The target is a reverse transcriptase from Lasius.

Target sequence: MTLYRLKVCRRFLPTSVRKTLVVSLINPLIDYACLVYSSLTKEQNLKIQRAYNSCVRMIFDVKREEHISPYYSRLRWLKVDKKREYLFGVFIHRLLQSERPSYLSDKLTHRSYLGVRTTRVSNQLLALPQCRTETYKKSFAYTAAKYWNQLPATLRDQPSSPLFRNALYNHLVDKTQ

Starting minibinder: DKEEEVIKAAKEVLKSYLYYRIISIFFDKSSPPYKRAKKRFKKALKRFDKAYKEYEEEKEEEQ

Here is the predicted structure of the unmutated complex.
């Protein structure tokens, strides 16, 4: 019954409207999940990716047996793994440009200090079942520097946050094509 | 008119369905966020069913 009613609903909604609904409602949730959970479990990562795929299939009426990747290319949308790379790059750029606030950097060090283990989250997004205590392998500074240094120099030299965001996004989309 | 309401109701069904699917990843079935998302979706379906029925009746009266 529910599947039938969803099919009927889509007949009243052109592709452009469906895309707008996903962009305004779903993309922010995916982006937030990617940002907040820097060390998602493999299972959680797959669930988010499958849900995102389902939204893309709904936009274009993509059949279950059809590959979804061409539709991400048509949309110029990043899959979850590349979204996380994008958001990390944007975060690093902002830190380097602002050089502040140091208290926020210290809070991130506090959160990097949490890298000893991920707590069970009872709050809004969900408790992530991270039952393994991972020894503090690498500092945030090391990981950020390694990521930053592998970017093309043209990206690193971009001081404008909007221009950097756009250039990094296009770099990652083009890299996955 | 009837078509405009069907379109509005269809939009709400899709929005609430997609949101409910995403919430289901992060919240278990006993949680308030899950229950609220499910309730919103069910309400949207009822609105759509009513609007669609009235829309089809109007079309049949026109021929």
């Amino acid at each position: 019954m529910t599947l039938y009613r969803l099919k009927v609903c889509r007949r009243f909604l052109p592709t452009s409207v469906r895309k707008t609904l996903v962009v305004s409602l779903i993309n922010p949730l995916i982006d937030y999940a990617c940002l907040v959970y820097s060390s998602l479990t493999k299972e959680q990562n797959l669930k988010i990716q499958r849900a995102y795929n389902s939204c893309v299939r709904m936009i274009f009426d993509v059949k279950r047996e059809e590959h979804i990747s061409p539709y991400y290319s048509r949309l110029r949308w990043l899959k979850v793994d590349k979204k996380r790379e994008y958001l990390f790059g944007v975060f690093i750029h902002r830190l380097l440009q602002s050089e502040r606030p140091s208290y926020l950097s210290d809070k991130l060090t506090h959160r990097s200090y949490l890298g000893v283990r991920t707590t069970r989250v009872s709050n809004q997004l969900l408790a992530l079942p991270q039952c393994r205590t991972e020894t503090y392998k690498k500092s945030f500074a090391y990981t950020a520097a390694k990521y930053w240094n592998q970017l093309p120099a043209t990206l690193r030299d971009q001081p404008s946050s909007p221009l950097f965001r756009n250039a990094l996004y296009n770099h990652l989309v083009d890299k996955t094509q | 008119d009837k078509e405009e309401e069907v379109i509005k109701a269809a939009k709400e069904v899709l929005k609430s369905y997609l949101y409910y699917r995403i919430i289901s990843i992060f919240f278990d079935k006993s949680s308030p966020p899950y229950k609220r998302a499910k309730k919103r979706f069910k309400k949207a379906l009822k609105r759509f069913d009513k609007a669609y029925k009235e829309y089809e009746e109007e079309k049949e009266e026109e021929q």

Every structure and every effect on binding described here is computed, not measured.

## V6A

V6A shortens a valine in the binder's first helix that rests against target F12. With this edit, the binder is predicted to hold the target less firmly. Alanine still reaches F12, but probably covers less of the ring. The starting design remains the parent.

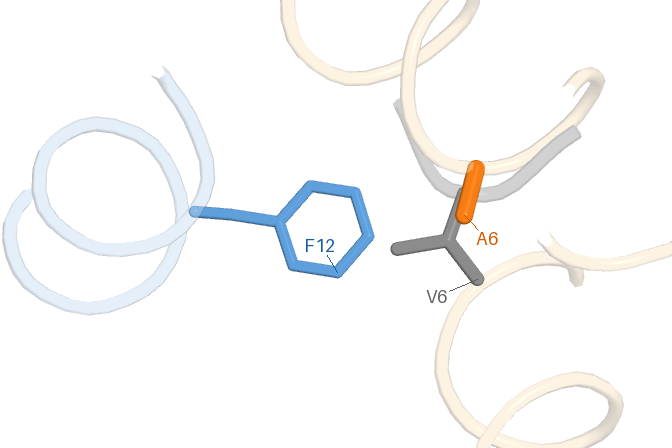
V6A beside target F12, with the old side chain gray, the new one orange and the target blue. Throughout, dashed lines are the polar contacts of just the one model drawn; only those that persist from model to model count as bonds in the text.

## V6I

V6I enlarges the same valine next to target F12. In its presence, modelled binding appears unaffected. Isoleucine keeps the contact, and its extra carbon seems to add nothing. The parent keeps V6.

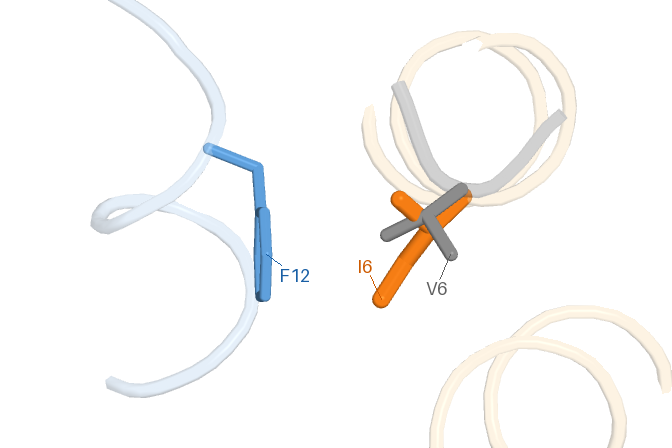
V6I beside target F12.

## L18Q

L18Q puts an amide in place of a first-helix leucine that touches target I26, C55 and M58. The variant is predicted to bind about as well as the parent. Glutamine keeps those contacts and hydrogen-bonds to target S54, which may just offset the cost of placing a polar group among nonpolar ones. The edit is not kept.

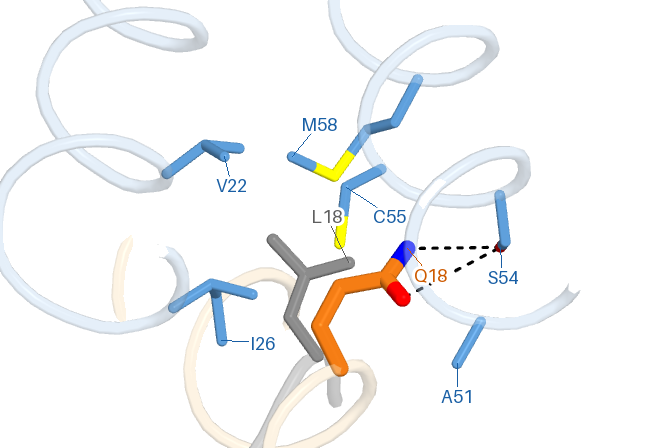
L18Q with target I26, S54, C55 and M58.

## A10S, K11F and D28P

In the first helix, A10S replaces an alanine against target C9 and L13, and K11F a lysine against target L13 and V17. D28P changes a loop residue with no lasting target contact. The computed result is a gain in binding over the parent.

Binder S10 keeps the alanine's contacts, P28 stays off the target, and F11 adds target L21 to the lysine's partners. An aromatic ring plausibly suits this nonpolar patch better than a charged chain, though no edit is tested alone. This variant becomes the parent.

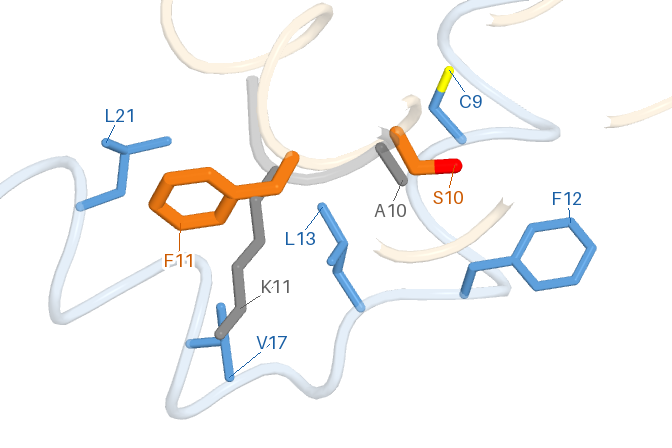
K11F and A10S with target C9, L13, V17 and L21.

## L14V and L45Y

L14V shortens a first-helix leucine lying among target L13, R18, L21 and M58, while L45Y replaces a second-helix leucine against target R5. With both edits, the binder is expected to grip the target less firmly.

Binder Y45 still meets target R5, but V14 no longer reaches target R18, and binder Y19, I25 and F26 lose or exchange contacts. Valine's shorter reach and lower helix propensity could be responsible, as could the bulkier tyrosine. Neither edit is kept.

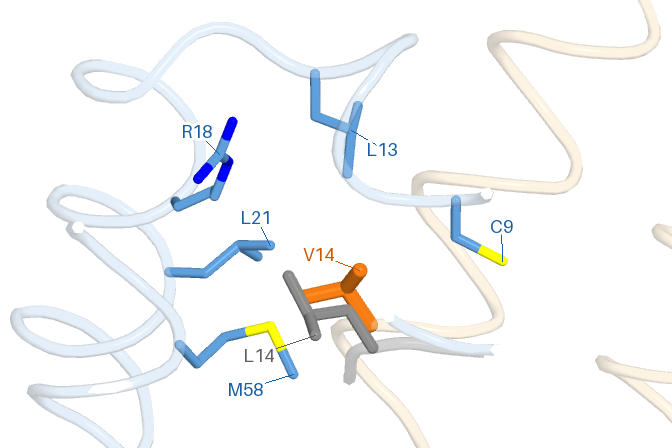
L14V with target L13, R18, L21 and M58.

## S10A and D49E

S10A restores alanine where serine touches target C9 and L13. D49E lengthens a second-helix aspartate that forms a salt bridge with target R5. In their presence, predicted binding appears diminished.

Both positions keep their partners, so their own contacts do not explain the loss. Nearby, binder Y52 loses its hydrogen bond to target R11 and binder F48 regains target F12, which may reflect a shift of the second helix. The parent stands.

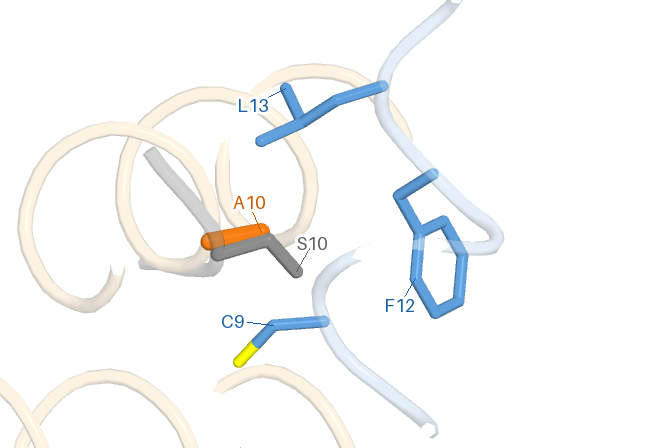
S10A with target C9, F12 and L13.

## I25M, F26Y and Y52K

Near the end of the first helix, I25M replaces an isoleucine against target K47 and I48, and F26Y adds a hydroxyl to a ring against target A33, Y37 and I48. Y52K replaces a second-helix tyrosine that covers target V8 and F12 and hydrogen-bonds to R11. The variant is predicted to bind far worse.

Binder M25 trades target K47 for A51. Binder Y26 hydrogen-bonds to the backbone of target L29 but leaves I48, and binder K52 retains only target V8. Lost aromatic packing at 52 and added polarity at 26 are both plausible causes. All three edits are dropped.

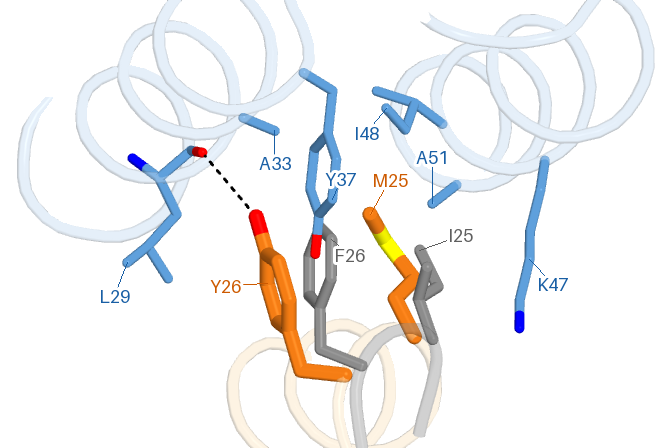
F26Y and I25M with target L29, A33, Y37, K47, I48 and A51.

## E3H

E3H replaces a glutamate near the binder's N-terminus that has no persistent contact with the target. The result for computed binding is parity with the parent. Histidine finds no stable partner either, which probably explains the indifference. The parent keeps E3.

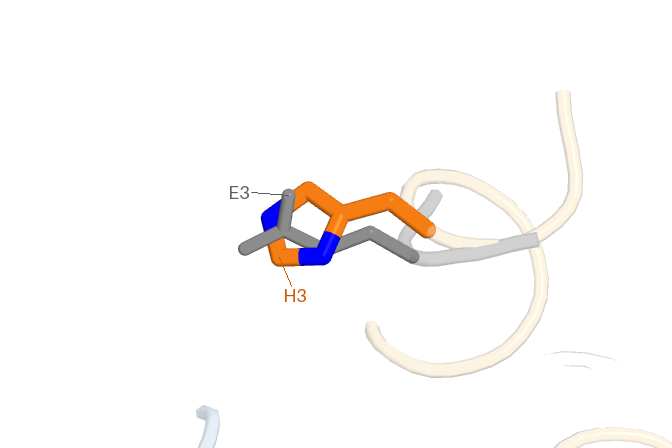
E3H, with no target residue close enough to draw.

## Y19V and Y52E

Y19V removes a first-helix ring that touches target L25. Y52E puts an acid in place of the tyrosine that meets target V8, R11 and F12. With these edits, the modelled binder holds the target less firmly.

Binder V19 has no lasting contact, and E52 only grazes target V8. As with lysine, a charged residue at 52 seems a poor substitute for a ring on this nonpolar surface, although Y19V may contribute. The parent is unchanged.

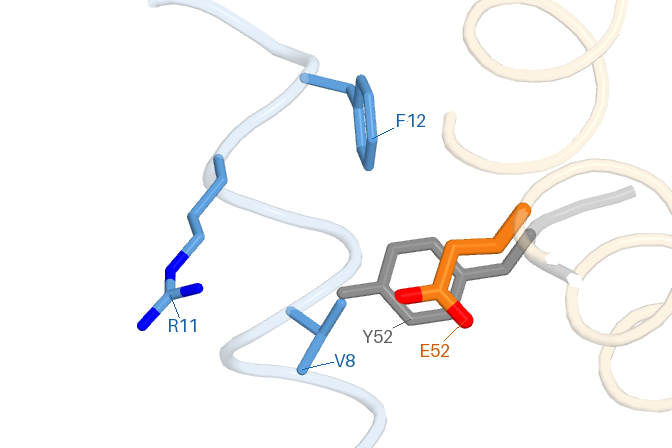
Y52E with target V8, R11 and F12.

## L18Y

L18Y places a ring where the parent's leucine touches target L21, I26 and M58. In its presence, predicted binding appears enhanced.

Tyrosine gives up target L21, keeps I26 and M58, adds S54 and C55, and hydrogen-bonds to the S54 backbone. Glutamine also bonded to S54, on an earlier parent and without benefit, so fuller packing by the ring is the likelier explanation. This variant becomes the parent.

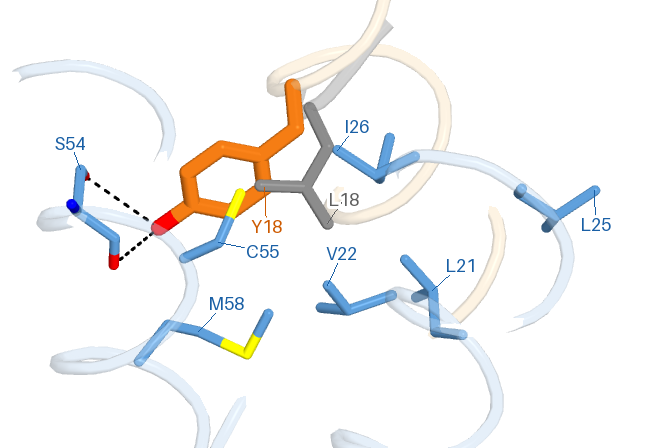
L18Y with target L21, I26, S54, C55 and M58.

## Y19R and F26L

Y19R replaces a tyrosine that now rests on target L29, and F26L replaces the ring against target A33, Y37 and I48. The variant is expected to bind better than the parent.

Binder R19 lies along target I26 and L29 and hydrogen-bonds to the L25 backbone. Binder L26 keeps target A33 and I48 and exchanges Y37 for Y32 and L40. Binder I25 gains a backbone hydrogen bond to target Q44, while binder Y18 loses its bond to target S54. Arginine's long stem and polar tip, together with the smaller leucine, may let this end of the helix settle better. Both edits pass into the new parent.

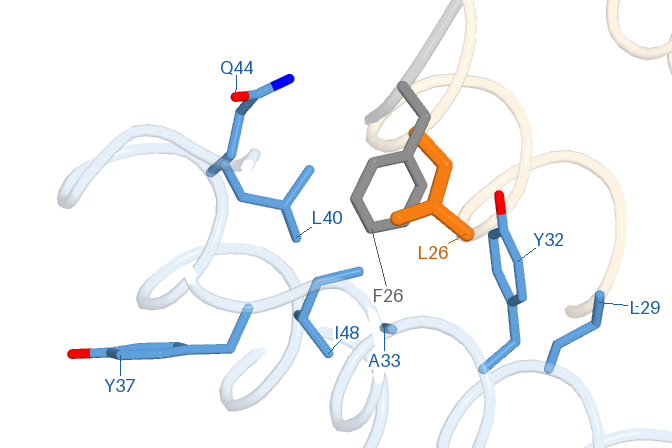
F26L with target Y32, A33, Y37, L40 and I48.

## Y17H, R21E and E62N

In the first helix, Y17H replaces a ring against target L6, and R21E reverses the charge of an arginine that touches target A51 and hydrogen-bonds to S54. E62N alters a residue near the C-terminus with no stable target contact. With all three, the binder is predicted to hold the target just as firmly.

Binder H17 keeps target L6, E21 keeps target A51, and N62 stays free. The bond to target S54 disappears, suggesting that it is worth little. None of the edits is kept.

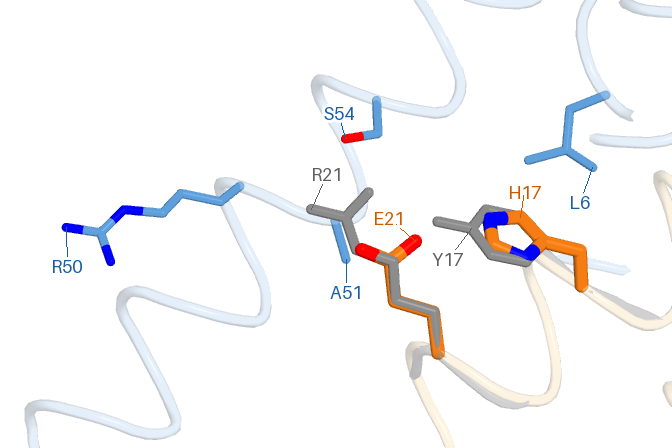
R21E and Y17H with target L6, R50, A51 and S54.

## E3H, R21E and Y34W

R21E again replaces the arginine at target A51 and S54, now alongside E3H and the second-helix edit Y34W, both at positions without a regular target partner. In their presence, computed binding appears unaffected.

Binder H3 just brushes target F12, and neither E21 nor W34 stays in contact with the target. Even the packing against target A51 therefore looks dispensable. The parent stands.

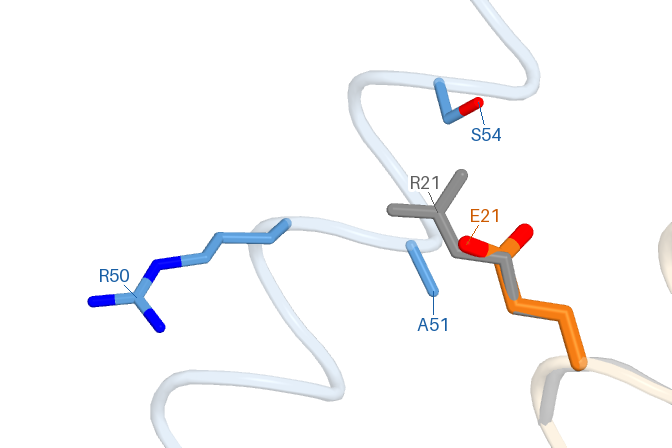
R21E with target R50, A51 and S54.

## Y17H and R21E

Y17H and R21E recur without E62N, replacing the tyrosine at target L6 and the arginine at target A51 and S54. This variant and the parent are predicted to bind about equally. Again the packing survives and the hydrogen bond goes, so E62N was probably not masking a penalty. Neither edit is adopted.

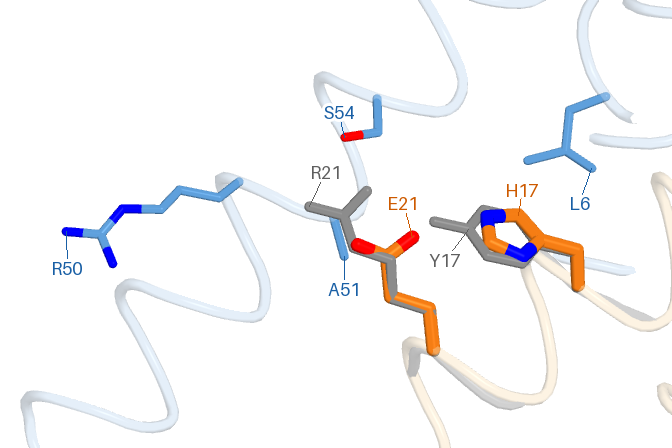
R21E and Y17H near target L6, R50, A51 and S54.

## E3H on the updated parent

E3H returns alone, at a glutamate that still has no lasting target contact. Modelled binding comes out level with the parent. Histidine only skims target F12, apparently too lightly to matter, and is not kept.

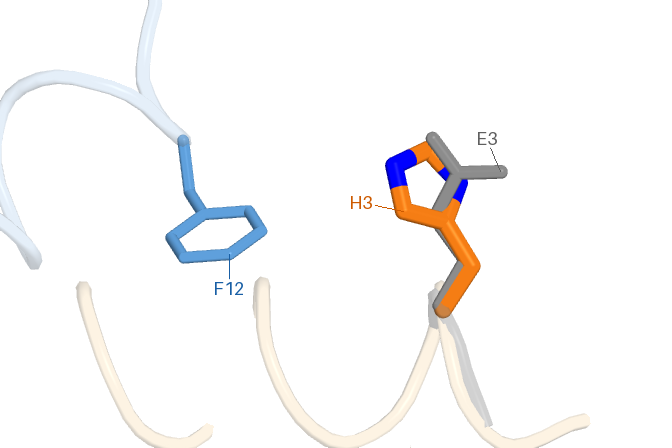
E3H beside target F12.

## F11S, R21K and L26E

F11S removes the ring spanning target L13, V17, L21 and L25. R21K replaces the arginine at target A51 and S54, and L26E puts an acid where leucine meets target Y32, A33, L40 and I48. The predicted result is a large loss of binding relative to the parent.

Binder S11 reaches only target L13, K21 only target A51, and E26 only target A33 and Y37. Since position 21 tolerates even charge reversal, the likely cause is lost nonpolar packing at 11, 26 or both. The edits are dropped.

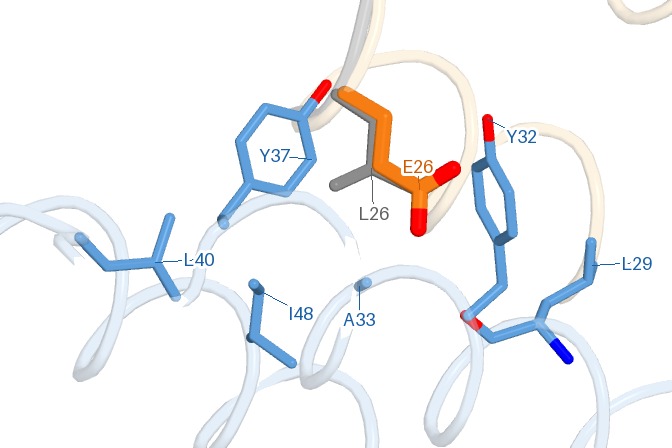
L26E with target Y32, A33, Y37, L40 and I48.

## Best design

The best design is the Y19R and F26L variant, which also carries A10S, K11F, L18Y and D28P. Its predicted binding is far better than the starting design's, and its interface is modelled with confidence.

Final sequence: DKEEEVIKASFEVLKSYYRYRIISILFPKSSPPYKRAKKRFKKALKRFDKAYKEYEEEKEEEQ

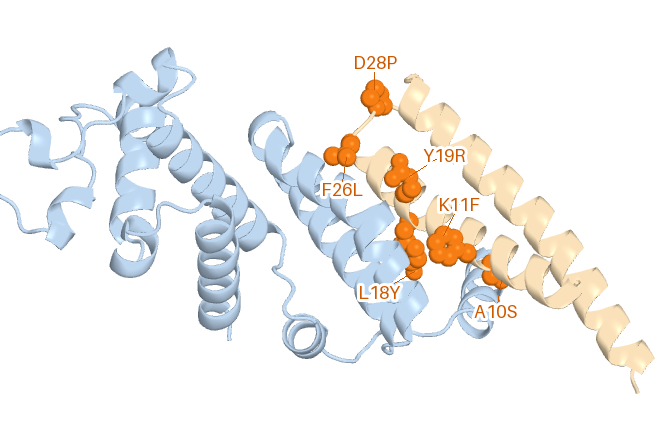
The final complex, with the target pale blue, the binder pale orange and side chains that differ from the start as orange spheres.

## What the target wants

The predictions favor a largely nonpolar first-helix face laid along the target's hydrophobic helices. The clearest preference is for tyrosine at binder position 18, against target I26, S54, C55 and M58, the only gain traced to a single edit. Combined edits also support phenylalanine at 11 over target L13, V17, L21 and L25, arginine at 19 reaching the target L25 backbone, and leucine at 26 among target Y32, A33, L40 and I48.

Around target V8 and F12, the predictions favor valine or isoleucine at binder position 6 and probably an aromatic ring at 52. The best design also retains L14, L45 and the salt bridge from D49 to target R5. Binder positions 3, 17, 21, 34 and 62 tolerate the substitutions tried, and an extra hydrogen bond does not reliably help.

The predictions argue against alanine at binder position 6. With less certainty, because these edits came in groups, they also disfavor small side chains at 11, 14 and 19, a hydroxyl or acid at 26, and either charge at 52.